# Mutating a minibinder against a Prevotella BFN domain-containing protein

The binder covers a surface of the Prevotella BFN domain-containing protein made up of an exposed strand, a neighbouring helical patch and a loop near the N-terminus. No assay stands behind this account: all structures and outcomes are computed predictions.

Target sequence: MDKTRLIFDNATEIAGNKEIGILSLTDLDKTRQLSIVCERNVALEIDKRKSPEPVNDNLLPEVLVKLLTKNTNSIFEILITDIVDGQYKVYVFNADTLDYTPIRASDAVLLSMVADIPIFISETLMRQQSVEYTGKKTGVTVPINAISIPMLEESLKKAIDSENYEMASKLRDEINKRKKDS

Starting binder: QEEEEDEEEEVLPGPVEPDDGDPNTEVLSLRVFRNKRGIVRANLLIKKDGQTYFRVFPLSPEEVRRIQ

Modelled complex:
């Protein structure tokens, strides 16, 4: 399977919605951007670790990685292989044992930063889900099909509460589309 | 950047042009918000090449002055 290396670029949030964070990853040449939608608190924890200097080495991710590296010299890769119902299917691959361990997409980004594990995505999925990278200052673009149903429903509620009925209509259409396909 | 509870209020979009300069991009919805620290961000719903996207971007100080 052909694959593309991704690097973490930045985390941001949706204005008017304190529950949702967006993780932006790019290819090495910064020509394409892939956005992963997650809970805001996870995006904040990832953003705190953007600095190359360790900040909090007694937190659970850091402790678990220390325990892992004391017990194995295995080579790990993170693989984004598919998207189902707006959720990326992501695995931690052990290249020495050939084991695949499923992991949430946002947790995979965090693990990659803490453990210095490379993230890859299948070329097919990259072409389907990425957009042109236009720089951090021009914002973040997320395809609506990369948002989970619970987050679509939360965004729908907020769109209705703020009387954004055109957005509410498009969110409802996407939710209904997915329920019809299940 | 502070992690305080941040109340955001919607502002009128004014003359802000939110697209990326692509003539094939259709803007379906534009909403603009300001937080307590004065940072202004735009939420867009766009359609491009048959796909629907959310786009979130900050407004420059010049753009902020135009919508006040």
């Amino acid at each position: 399977m052909d694959k593309t290396r991704l690097i973490f670029d930045n985390a941001t949030e949706i204005a008017g919605n304190k529950e949702i964070g967006i993780l932006s990853l790019t290819d090495l040449d910064k020509t394409r951007q892939l956005s992963i939608v997650c809970e805001r608190n996870v995006a904040l924890e990832i953003d705190k670790r953007k600095s190359p200097e360790p900040v909090n080495d007694n937190l659970l991710p850091e402790v678990l990685v220390k325990l892992l590296t004391k017990n194995t010299n295995s080579i790990f890769e993170i693989l984004i292989t598919d998207i189902v119902d707006g959720q990326y299917k992501v695995y931690v691959f052990n290249a020495d044992t050939l084991d695949y361990t499923p992991i949430r997409a946002s947790d995979a980004v965090l693990l990659s930063m803490v453990a210095d594990i490379p993230i890859f995505i299948s070329e097919t999925l990259m072409r389907q889900q990425s957009v042109e990278y236009t720089g951090k200052k021009t914002g973040v673009t997320v395809p609506i099909n990369a948002i989970s149903i619970p987050m679509l429903e939360e965004s729908l509620k907020k769109a209705i509460d703020s009387e954004n009925y055109e957005m509410a209509s498009k969110l409802r259409d996407e939710i209904n589309k997915r329920k019809k396909d299940s | 950047q502070e992690e305080e509870e941040d109340e955001e209020e919607e502002v009128l979009p004014g003359p802000v042009e939110p697209d990326d300069g692509d003539p094939n991009t259709e803007v379906l919805s534009l909403r603009v918000f300001r937080n307590k620290r004065g940072i202004v961000r735009a939420n867009l719903l766009i359609k491009k090449d048959g796909q629907t996207y959310f786009r979130v971007f900050p407004l420059s100080p010049e753009e902020v002055r135009r919508i006040q």

The binder's third strand pairs with target residues V140 to I144. Its first and second strands face the target's helical patch around M167 and its loop around A15. Each design is made from, and compared with, the incumbent, the best design so far.

## Design 1: Q to R at position 51

What does a positive charge on the third strand do?

Result: Predicted affinity is about the same, and the incumbent stays. Binder Q51 only grazes target N145, whereas R51 hydrogen bonds to the backbone of target Q128. Lost contacts with target S162 and M167 may offset that gain.

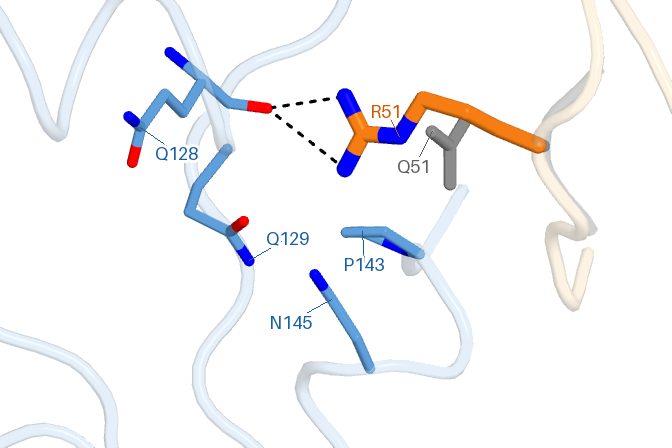
Q to R at position 51, with the old side chain gray, the new one orange, and target Q128, Q129, P143 and N145 blue. In every panel, a dashed line is a polar contact in that particular model; the text follows the consensus of the predictions, so the two can differ.

## Design 2: R to Y at position 31

How does an aromatic ring compare with a charged side chain on the first strand?

Result: Predicted affinity falls, so R31 stays. Binder R31 hydrogen bonds to the backbone of target S162 and rests against target N164. Y31 simply lies against S162, and the missing bond probably contributes to the decline.

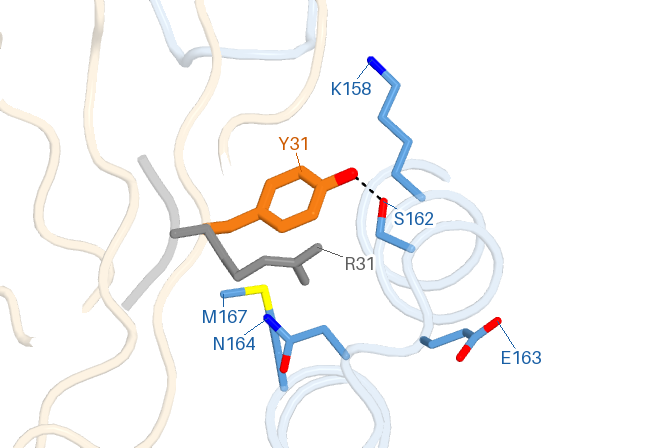
R to Y at position 31, near target K158, S162 and N164.

## Design 3: E to I at position 3, L to R at position 28

What happens when a loop loses a charge and the first strand gains one?

Result: Predicted affinity is lower, and neither mutation is kept. In the incumbent, E3 has no stable partner and L28 lies against target K170. R28 might repel that lysine, but this design cannot be placed reliably on the target, so the cause is uncertain.

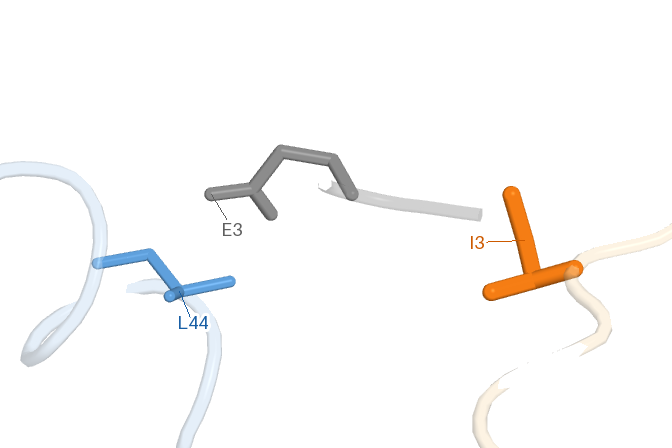
E to I at position 3, overlaid on the incumbent's pose, with target L44.

## Design 4: T to M at position 52

Does a longer, nonpolar side chain suit the third strand here?

Result: Predicted affinity rises, making this the incumbent. Binder M52 keeps the backbone hydrogen bond and packing that T52 makes with target I144, and also reaches target K170. Binder L45 now meets I144 too, and binder S29 meets target M167, suggesting a snugger fit at the helical patch.

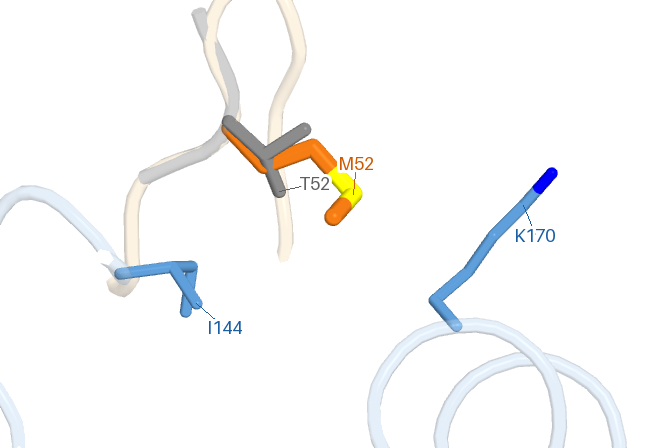
T to M at position 52, beside target I144 and K170.

## Design 5: L to R at position 45

How does a charge on the second strand fare?

Result: Predicted affinity falls sharply, and L45 is retained. Binder L45 nestles against target I144, M167 and K170. R45 would plausibly bury a positive charge among nonpolar groups and beside a lysine, though the modelled placement is too uncertain to show its contacts.

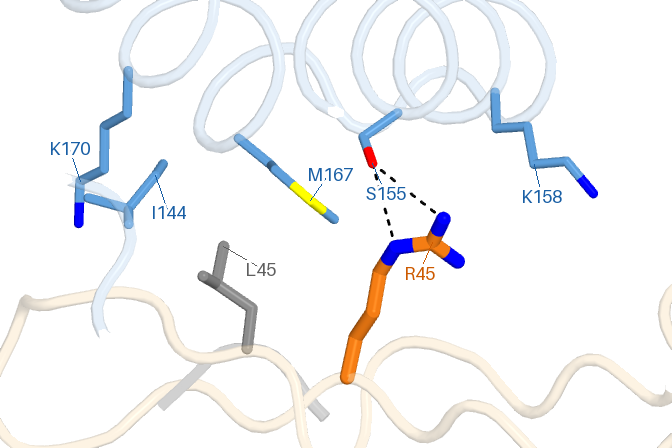
L to R at position 45, with target I144, M167 and K170.

## Design 6: Q to I at position 51, V to L at position 56

What does more hydrophobic bulk along the third strand do?

Result: Predicted affinity is far lower, and both mutations are dropped. Binder I51 loses the faint contact of Q51 with target N145. Like V56, binder L56 pairs with target V140 and touches target I14, and it adds target I22. Elsewhere, hydrogen bonds to target S162 and N164 disappear, as does the contact of binder L45 with target I144. These losses may matter, but neither mutation can be singled out.

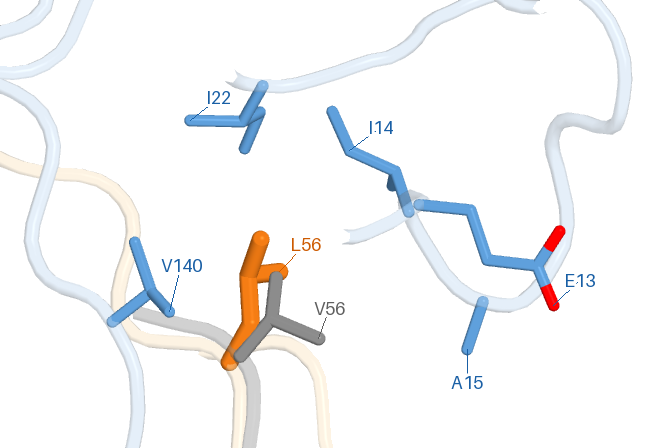
V to L at position 56, near target I14, I22 and V140.

## Design 7: Y to A at position 53

How much does this third-strand ring matter?

Result: Predicted affinity hardly changes, and the incumbent keeps Y53. That ring spreads over target V131, T141, V142 and P143, while A53 only skims the strand. The contacts do not explain why losing so much packing costs so little.

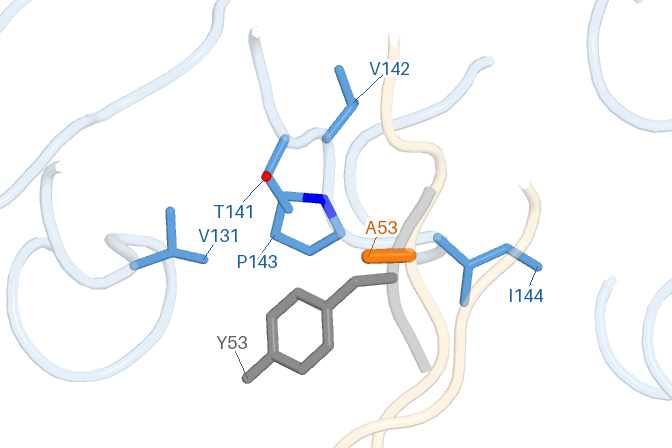
Y to A at position 53, with target V131 and T141 to I144.

## Design 8: R to Y at position 41, F to L at position 54

What follows when the second strand gains a ring and the third loses one?

Result: Predicted affinity decreases, so the incumbent stands. Binder Y41 touches target A15 and G16 but lacks the salt bridge of R41 to target E13. Binder L54 keeps the backbone bond to target V142 and contact with I147, but gives up target I144, M167 and L171. The binder also shifts its position, and either mutation could be responsible.

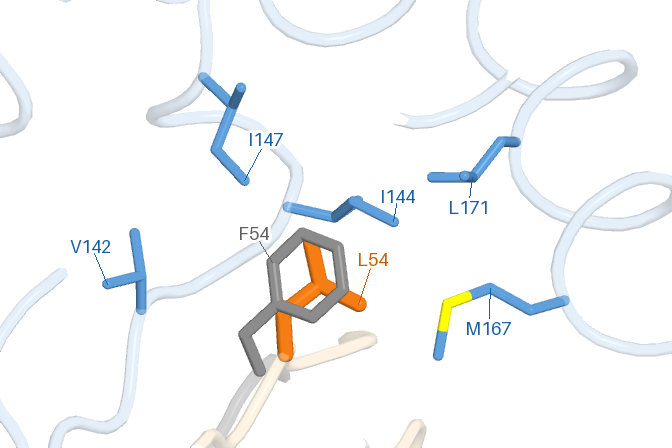
F to L at position 54, among target V142, I144, I147, M167 and L171.

## Design 9: E to M at position 8

Can a nonpolar side chain replace this loop acid?

Result: Predicted affinity is lower, and E8 remains. Both side chains touch target A15, but only E8 hydrogen bonds to the backbone of target G16. A carboxylate is a good partner for a backbone NH, which likely explains the preference.

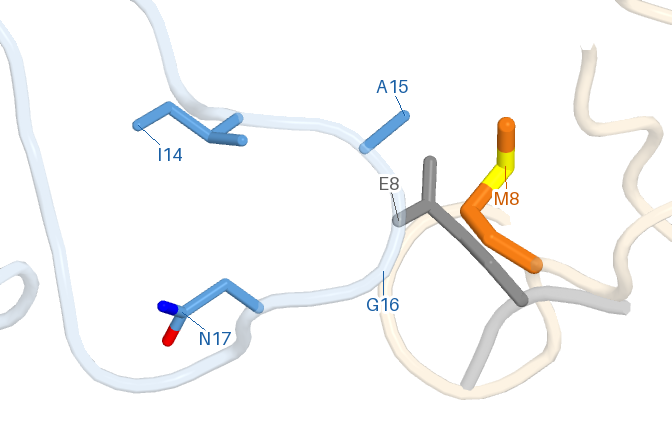
E to M at position 8, beside target I14 to N17.

## Design 10: E to D at position 8, P to V at position 58

What about a shorter loop acid, together with a change on the third strand?

Result: Predicted affinity holds about level, and neither mutation is adopted. Binder D8 preserves the contact with target A15 and the bond to G16, consistent with the carboxylate mattering more than its reach. Binder V58 loses the contact of P58 with target T138.

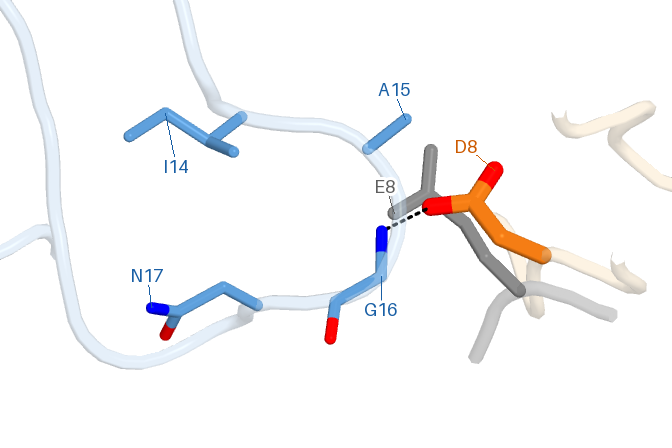
E to D at position 8, beside target I14 to N17.

## Design 11: L to W at position 45

How does a large aromatic side chain fare facing the helical patch?

Result: Predicted affinity increases, and W45 joins M52 in the new incumbent. Binder W45 keeps the contacts of L45 with target I144 and M167, trades K170 for L171, and both touches and hydrogen bonds to target S155. Fuller packing probably outweighs the hydrogen bonds that binder S29 and R31 lose.

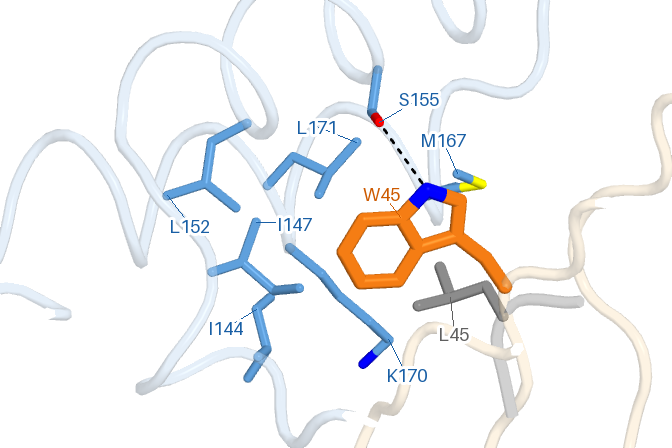
L to W at position 45, among target I144, S155, M167 and L171.

## Design 12: W to T at position 45

Can a small polar side chain serve in the same place?

Result: Predicted affinity falls steeply, so W45 stays. Binder T45 still hydrogen bonds to target S155 but loses the packing on target I144, M167 and L171. A new salt bridge from binder R31 to target E154 does not compensate, suggesting that nonpolar bulk is the main contribution of W45.

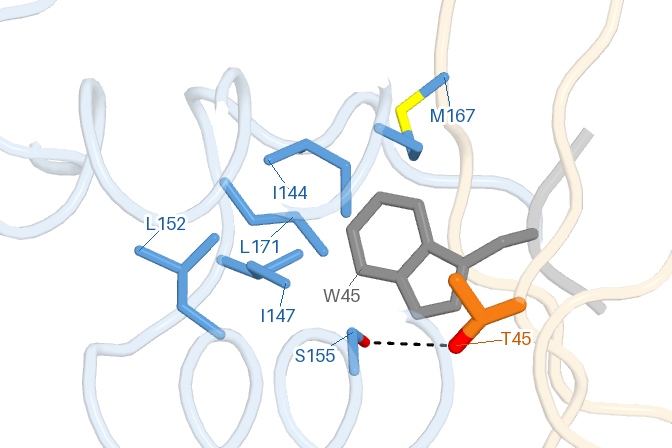
W to T at position 45, among target I144, S155, M167 and L171.

## Design 13: E to K at position 7, F to L at position 33

What do a reversed loop charge and a smaller first-strand side chain do?

Result: Predicted affinity is essentially unchanged, leaving the incumbent in place. Binder E7 only brushes target K18, and K7 finds no lasting partner. Binder L33 keeps the contact of F33 with target A15 but not G16. Both positions appear fairly tolerant.

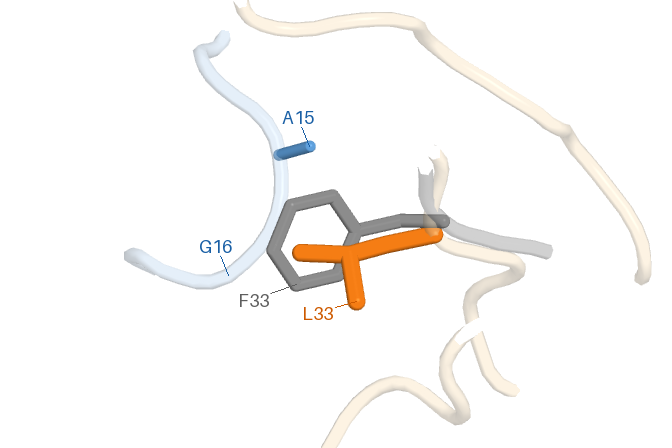
F to L at position 33, beside target A15 and G16.

## Design 14: L to A at position 30, M to T at position 52

What happens when the first strand is trimmed and position 52 returns to its starting residue?

Result: Predicted affinity is higher, and both mutations enter the incumbent. Neither L30 nor A30 makes steady contact with the target. Binder T52 keeps its bond and packing with target I144 but loses K170. Meanwhile, binder L28 gains target M167 and K170, and binder E10 forms a salt bridge with target K158. A30 may let the binder settle differently, or M52 may be less useful alongside W45 than L45; the paired change leaves this open.

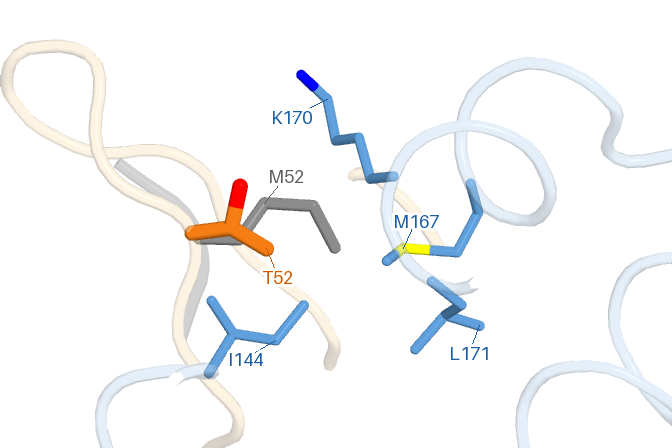
M to T at position 52, near target I144, M167, K170 and L171.

## Design 15: L to Y at position 28, R to I at position 41

How do a first-strand ring and a nonpolar second-strand residue fare together?

Result: Predicted affinity decreases greatly, and both are discarded. Binder Y28 still touches target K170 but loses the packing of L28 on target M167 and its backbone bond to N164. Binder I41 keeps target A15 but loses the salt bridge and hydrogen bond to target E13. Either set of losses could contribute.

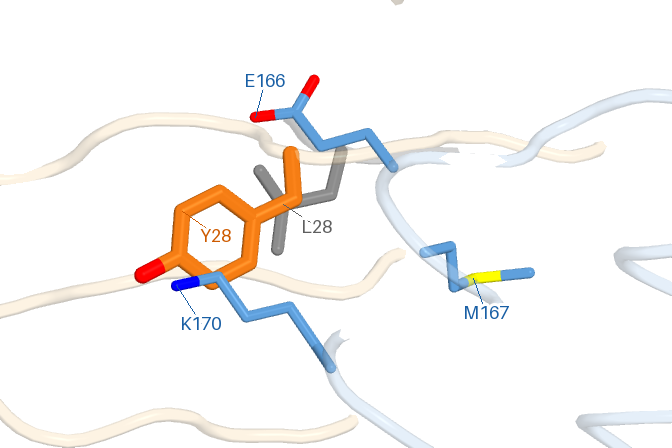
L to Y at position 28, near target E166, M167 and K170.

## The final design

Design 14 is the best overall, with far higher predicted affinity than the start. It carries L to A at position 30 and L to W at position 45.

Final binder: QEEEEDEEEEVLPGPVEPDDGDPNTEVLSARVFRNKRGIVRANLWIKKDGQTYFRVFPLSPEEVRRIQ

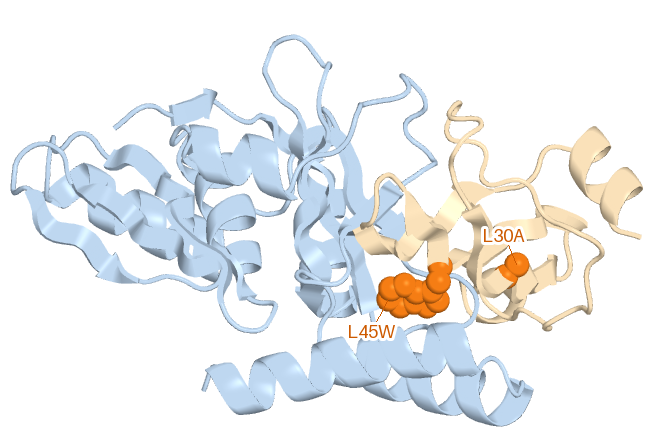
The final complex, with the target pale blue, the binder pale orange, and the changed binder side chains A30 and W45 as orange spheres.

## What this target wants from a binder

The predictions most clearly favor a large, mostly nonpolar side chain at binder position 45, against target I144, M167 and L171. W does best of those tried, while R and T bring large predicted losses. Alongside it, binder positions 52, 54 and 56 pair with the target strand through their backbones. The choice of M or T at 52 may depend on context, and the ring at 53 appears dispensable.

Around this core, the predictions favor an acid at binder position 8 for the backbone of target G16, and R over Y at 31. Paired mutations give more tentative support to binder R41 opposite target E13, L28 and F54 against the helical patch, V56 on the paired strand, and A30.

They argue against putting a charged or small polar residue at position 45, and against giving up polar contacts with target E13 and G16 for packing alone.